A binder for this site had to cover an oily stretch of helix, rich in phenylalanine and isoleucine, while accommodating the charged side chains and loop backbone around it. The target was a TetR family transcriptional regulator from Anoxybacillus, possibly just one domain, and the binder was an 81-residue, three-helix miniprotein.

Target sequence: MKRERQKKQTRILLQQTALHLFQKQGYEQTTILQITNEAGVAKGTFFNYFRTKEEVLQSVFFSRIESICQKTMNSNNDWHKKSIPYLMS

Starting binder: PPAWEGVSEETRRRRAKRLREIFKELREEMQAIMAGKDTPEEREARARRMKELLDELEELWPKVEPSVVREVFEDFARKMQ

A model of the two together, with the target as the first chain:
Amino acid sequence: MKRERQKKQTRILLQQTALHLFQKQGYEQTTILQITNEAGVAKGTFFNYFRTKEEVLQSVFFSRIESICQKTMNSNNDWHKKSIPYLMS
Amino acid sequence: PPAWEGVSEETRRRRAKRLREIFKELREEMQAIMAGKDTPEEREARARRMKELLDELEELWPKVEPSVVREVFEDFARKMQ
Repeated sequence: MKRERQKKQTRILLQQTALHLFQKQGYEQTTILQITNEAGVAKGTFFNYFRTKEEVLQSVFFSRIESICQKTMNSNNDWHKKSIPYLMS
Repeated sequence: PPAWEGVSEETRRRRAKRLREIFKELREEMQAIMAGKDTPEEREARARRMKELLDELEELWPKVEPSVVREVFEDFARKMQ
């Protein structure tokens, strides 16, 4: 339980840190090392959650799209990401 | 009243059409990045374009009927599988 909650928190932290750096300095200028350093984790920790920087970018953009659309459909429907395997792989 | 009410059918149709176009282009850009065949400059350009599309989406979505937004998003999610 504690380990699973920490894994979820770490994944979210990496996503949010990556988004911040992508917006601040550009996508190509942002390295995995910069992301892990800014997030306060070891570089190897990144690879527990994402295989590549491209996977992080896709994850971040899809989460943004979900957030934008969720406000529109906040009427007890289940449009959430259960049918979006990219974020789960 | 909601921004999607009280407008002409032409305006509603135009907004819905643009919404579908935004999602289609977002899907294409994301798929192209994941294909891994771009130069670094092309990837950066795609990332910038996707940000522009998301900014437009954020402005547009409150002006489109919720049922249309749901339909378009569900189609996008299905095609990203």

All structures and binding outcomes here were computed, and none was measured. Each mutant was made from the baseline, the best binder so far, and compared with it.

## Mutant 1: p.Phe73Ile

Binder Phe73, in helix 3, lay against target Phe62, Ile65, Glu66, Cys69 and Trp79. The p.Phe73Ile variant was predicted to bind worse and was dropped. It could not be placed reliably on the target. Losing the broad ring may have mattered in this starting binder.

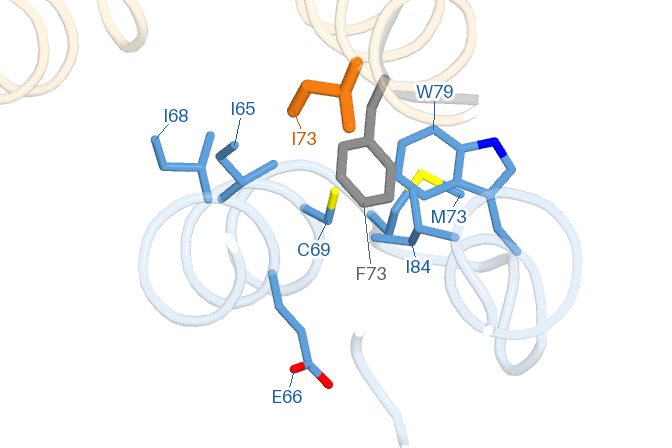
The p.Phe73Ile site near target Ile65, Cys69 and Trp79, with the old side chain gray, the new one orange and target residues blue. Throughout, dashed lines are the polar contacts of just the one model drawn; the text follows the consensus of the predictions, so the two can differ.

## Mutant 2: p.Glu58Trp

Binder Glu58, in helix 2, formed a salt bridge with target Arg64 and touched Ile68. The computed verdict on p.Glu58Trp was weaker binding, so the baseline stood. No dependable binding arrangement emerged, plausibly because bulky, neutral tryptophan could not replace the charge pair.

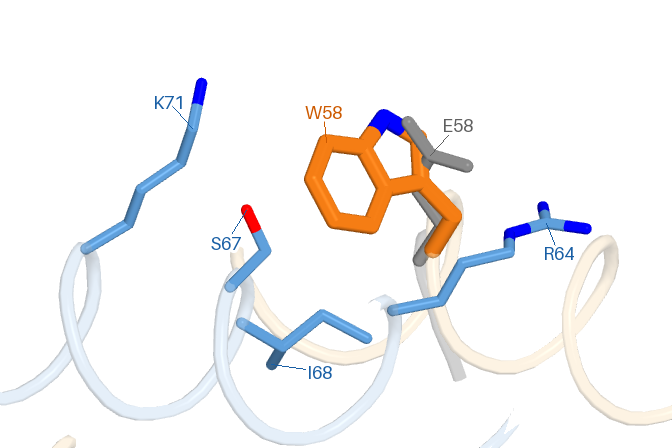
The p.Glu58Trp site with target Arg64, Ile68 and Lys71.

## Mutant 3: p.Glu58Lys and p.Pro66Val

This mutant replaced the same bridging glutamate along with binder Pro66, which met target Thr72 from helix 3. With both included, the binder was expected to underperform the baseline, and they were discarded. Its placement was again uncertain. Lysine could repel target Arg64, although neither mutation was tested alone.

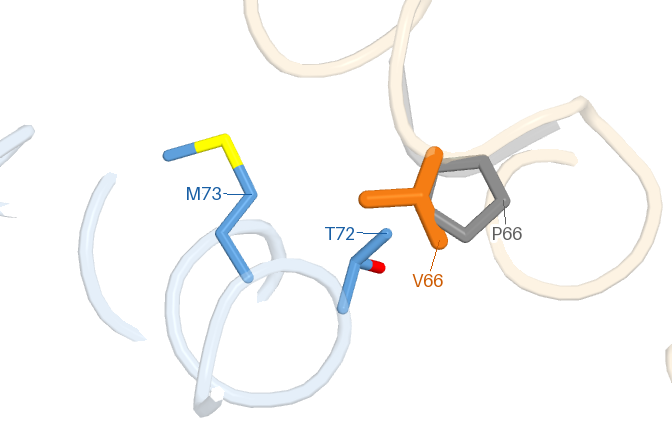
The p.Pro66Val site with target Thr72 and Met73, the mutant overlaid on the baseline's pose.

## Mutant 4: p.Trp61Val and p.Glu74Asp

Binder Trp61, in helix 2, rested on target Ile68, Lys71 and Thr72, while binder Glu74, in helix 3, had no stable partner. The double mutant was predicted to bind far better and became the baseline.

Binder Val61 touched target Ile68, Cys69 and Thr72, and Asp74 stayed off the interface. Binder Met30 and Ile33 gained target Phe61, though binder Glu44 lost a hydrogen bond. A smaller side chain may have let the helices settle better, but the two mutations were never separated.

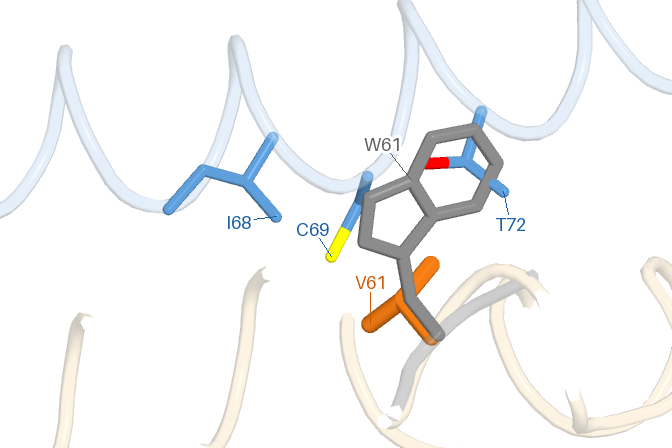
The p.Trp61Val site with target Ile68, Cys69 and Thr72, the old binder overlaid on the new pose.

## Mutant 5: p.Met50Ile

Binder Met50, in helix 2, leaned on target Phe61. Predicted binding with p.Met50Ile held steady, and the baseline stayed. Isoleucine kept that hydrophobic contact, while gains and losses elsewhere apparently balanced.

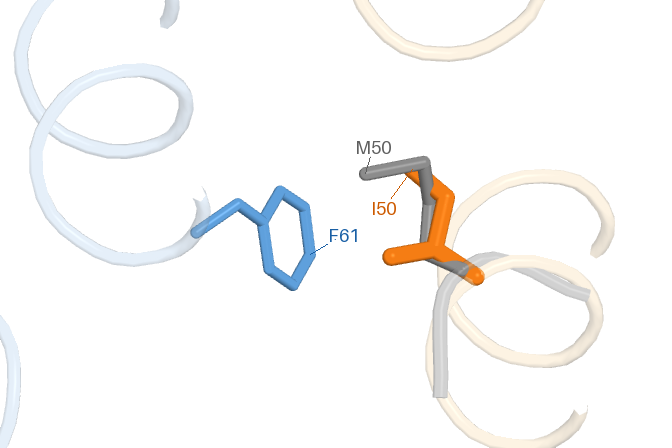
The p.Met50Ile site beside target Phe61.

## Mutant 6: p.Asp74Met

Binder Asp74 had no lasting contact with the target. Carrying p.Asp74Met, the binder was expected to track the baseline closely, and the mutation was not kept. Methionine found no partner either, which probably explained the indifference.

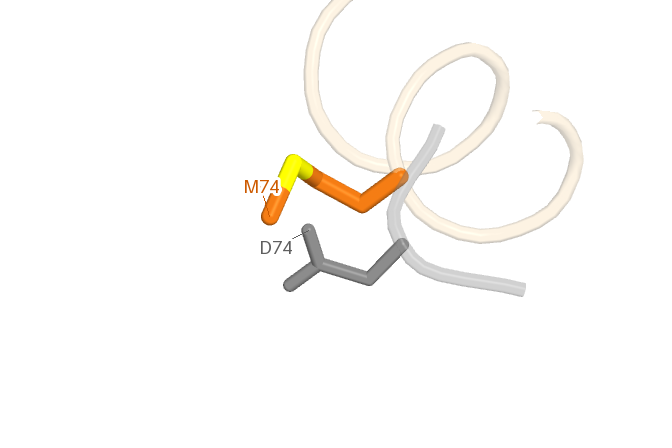
The p.Asp74Met site, with no target residue near enough to draw.

## Mutant 7: p.Phe23Val

Binder Phe23, in helix 1, packed against target Ile65 and Cys69. The p.Phe23Val variant bound far worse in the prediction and was rejected. Valine made no stable target contact, suggesting that this position needed reach as well as hydrophobicity.

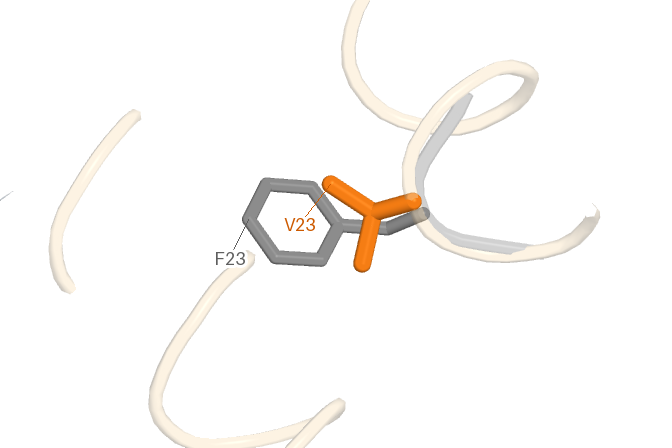
The p.Phe23Val site, the old binder overlaid on the new pose, with no target residue near enough to draw.

## Mutant 8: p.Lys51Leu

Binder Lys51, in helix 2, held no steady contact with the target. The computed verdict on p.Lys51Leu was improved binding, making this the baseline. Leucine reached target Gln23 and Phe61, and binder Leu26 also gained that ring, although binder Ile33 lost it. A nonpolar side chain probably suited this aromatic neighborhood better than a charged one.

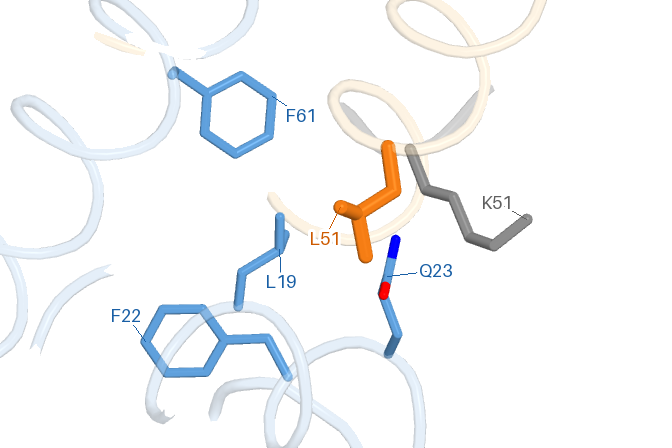
The p.Lys51Leu site with target Leu19, Phe22, Gln23 and Phe61, the old binder overlaid on the new pose.

## Mutant 9: p.Ala77Met

Binder Ala77, in helix 3, lacked a consistent partner in this baseline. With p.Ala77Met, modelled binding stayed about level, so alanine remained. Methionine did reach target Phe62, but the added contact brought no clear benefit.

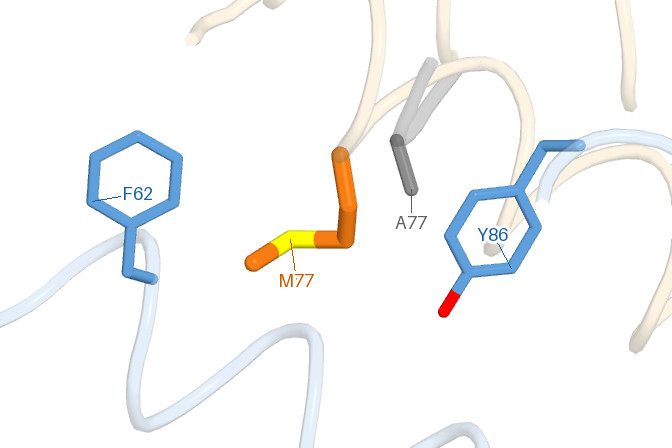
The p.Ala77Met site with target Phe62 and Tyr86.

## Mutant 10: p.Glu44Ile

Binder Glu44, in helix 2, touched target Gly26 and Tyr27 and hydrogen-bonded to the loop backbone at Tyr27 and Glu28. The p.Glu44Ile variant was predicted to bind far worse and was set aside. Isoleucine lost hold of the loop, and binder Arg43 and Ala47 also shed packing there. A side chain unable to hydrogen-bond had probably loosened this end of the interface.

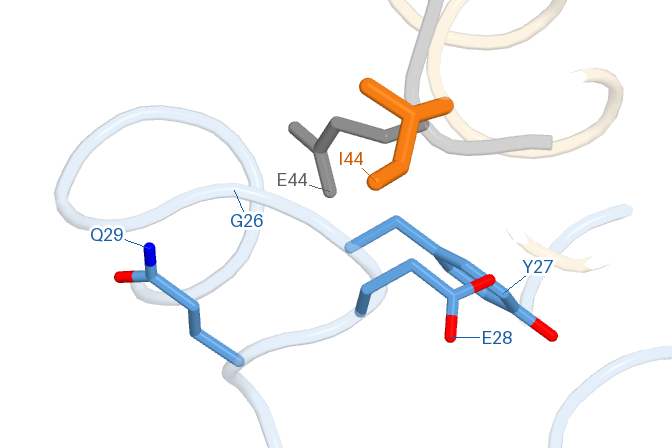
The p.Glu44Ile site with target Gly26, Tyr27, Glu28 and Gln29.

## Mutant 11: p.Leu54Met and p.Asp74Ser

Binder Leu54, in helix 2, sat against target Phe61, Arg64 and Ile65, while binder Asp74 had no regular partner. The predicted verdict was little change, and neither mutation was retained. Methionine, similarly hydrophobic, kept the same partners, and serine stayed off the interface.

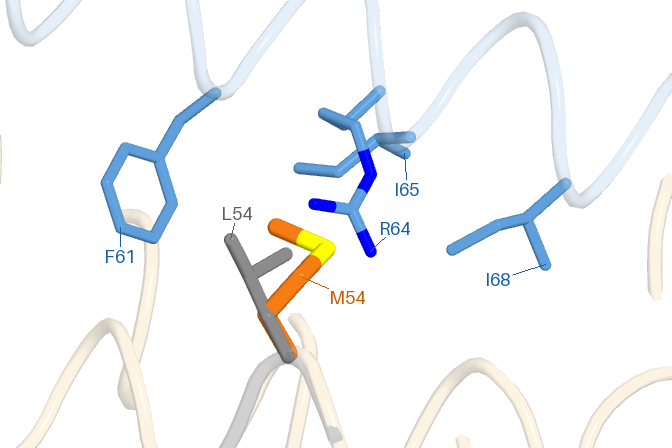
The p.Leu54Met site with target Phe61, Arg64, Ile65 and Ile68.

## Mutant 12: p.Pro40Glu and p.Arg70Tyr

Binder Pro40, in helix 2, grazed target Glu28, and binder Arg70, in helix 3, touched target Met73. With both mutations, the binder was expected to match the baseline roughly, and neither was adopted. Tyrosine kept the methionine contact, while the new glutamate packed against the like-charged target Glu28. Any repulsion was apparently small or offset.

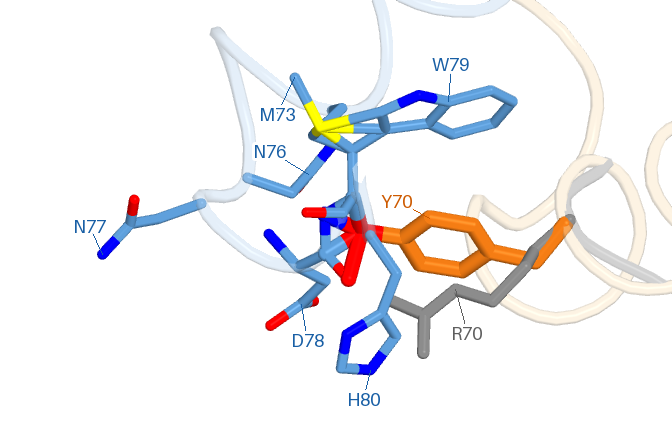
The p.Arg70Tyr site with target Met73 and Trp79.

## Mutant 13: p.Met50Ile

Binder Met50 still touched target Phe61, but now had Leu51 beside it. This time the p.Met50Ile variant was predicted to bind better, and it became the baseline.

Isoleucine kept the ring contact. Binder Phe76 gained target Phe61, and binder Asp55 formed a salt bridge with target Arg64, while binder Leu51 lost its target contacts. The branched side chain may have shifted the packing. Only position 51 distinguished this mutant from Mutant 5, suggesting that the benefit depended on that neighbor.

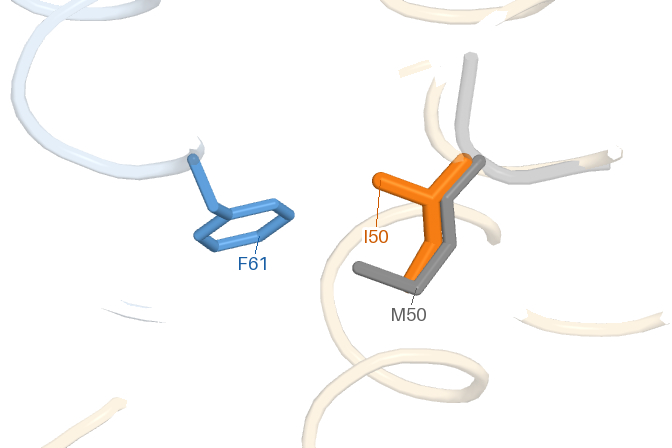
The p.Met50Ile site next to target Phe61.

## Mutant 14: p.Phe73Val

Binder Phe73 now contacted only target Ile65 and Trp79. Computed binding with p.Phe73Val was steady, and phenylalanine stayed. Valine touched target Cys69 and Trp79. Given the earlier setback with isoleucine, the ring may have mattered less in the remodelled interface, though the two substitutions were never compared in one background.

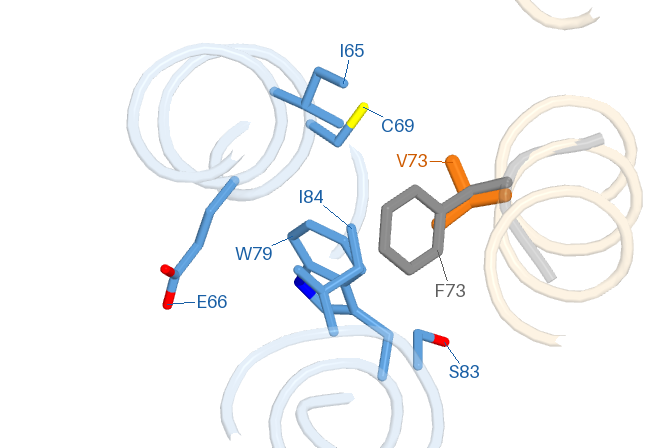
The p.Phe73Val site with target Ile65, Cys69 and Trp79.

## Mutant 15: p.Pro66Ala

Binder Pro66 only brushed target Thr72 and Met73. With p.Pro66Ala, the binder was expected to stay close to the baseline, which was retained. Alanine still skimmed target Met73, consistent with a peripheral position.

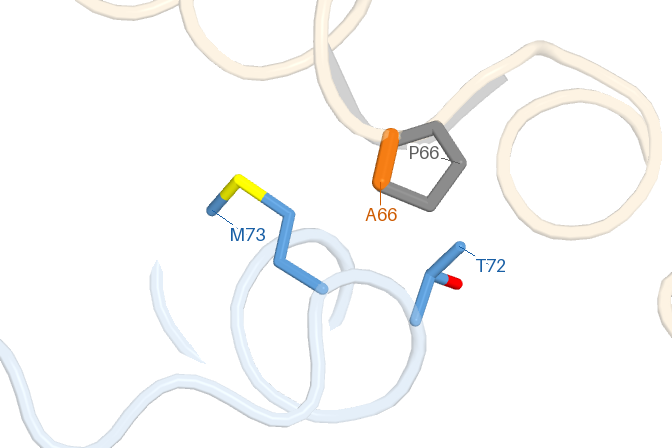
The p.Pro66Ala site with target Thr72 and Met73.

## Mutant 16: p.Met34Glu and p.Val69Leu

Binder Met34, in helix 1, lay on target Glu54 and Gln58, and binder Val69, in helix 3, met target Cys69. This variant was predicted to bind worse and was dropped. The glutamate only grazed target Gln58 and Tyr86, while leucine touched target Cys69, Thr72 and Met73. Lost packing, repulsion from target Glu54 or crowding by leucine could each have contributed.

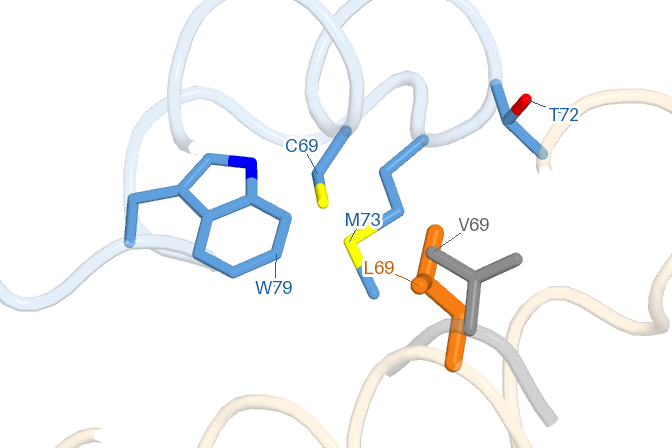
The p.Val69Leu site with target Cys69, Thr72, Met73 and Trp79.

## The resulting binder

The best design was Mutant 13, carrying p.Met50Ile, p.Lys51Leu, p.Trp61Val and p.Glu74Asp. It had a confidently modelled interface and was predicted to bind far better than the start.

Final binder: PPAWEGVSEETRRRRAKRLREIFKELREEMQAIMAGKDTPEEREARARRILELLDELEELVPKVEPSVVREVFDDFARKMQ

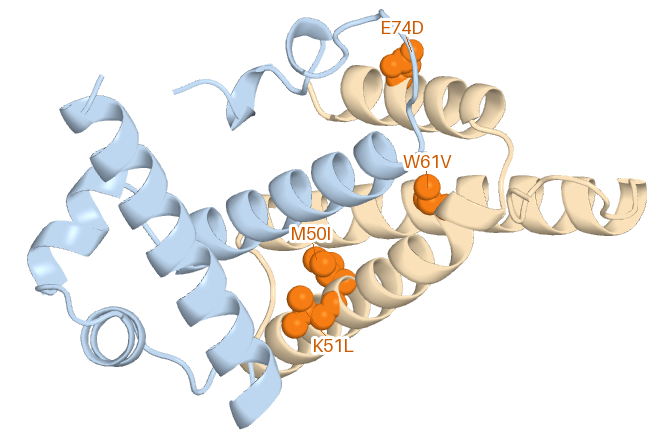
The final complex, with the target pale blue, the binder pale orange and mutated side chains as orange spheres.

## What the target wanted

The predictions favored hydrophobic cover for target Phe61, Phe62, Ile65 and Ile68, supplied by binder positions including 23, 26, 30, 50, 54, 57 and 76. They favored a large ring at binder position 23, isoleucine at 50 together with leucine at 51, and compact valine at 61, though that arrived alongside p.Glu74Asp.

Polar contacts flanked this core. Binder Glu44 held the backbone of target Tyr27 and Glu28, binder Arg43 paired with target Glu28 and Glu54, and binder Asp55 and Glu58 faced target Arg64, with Glu58 also reaching target Lys71.

The predictions argued against shrinking binder Phe23, making position 44 nonpolar, removing the negative charge at 58, or combining p.Met34Glu with p.Val69Leu. Binder position 73 called for caution, whereas alanine at 66 and methionine at 74 or 77 made little difference.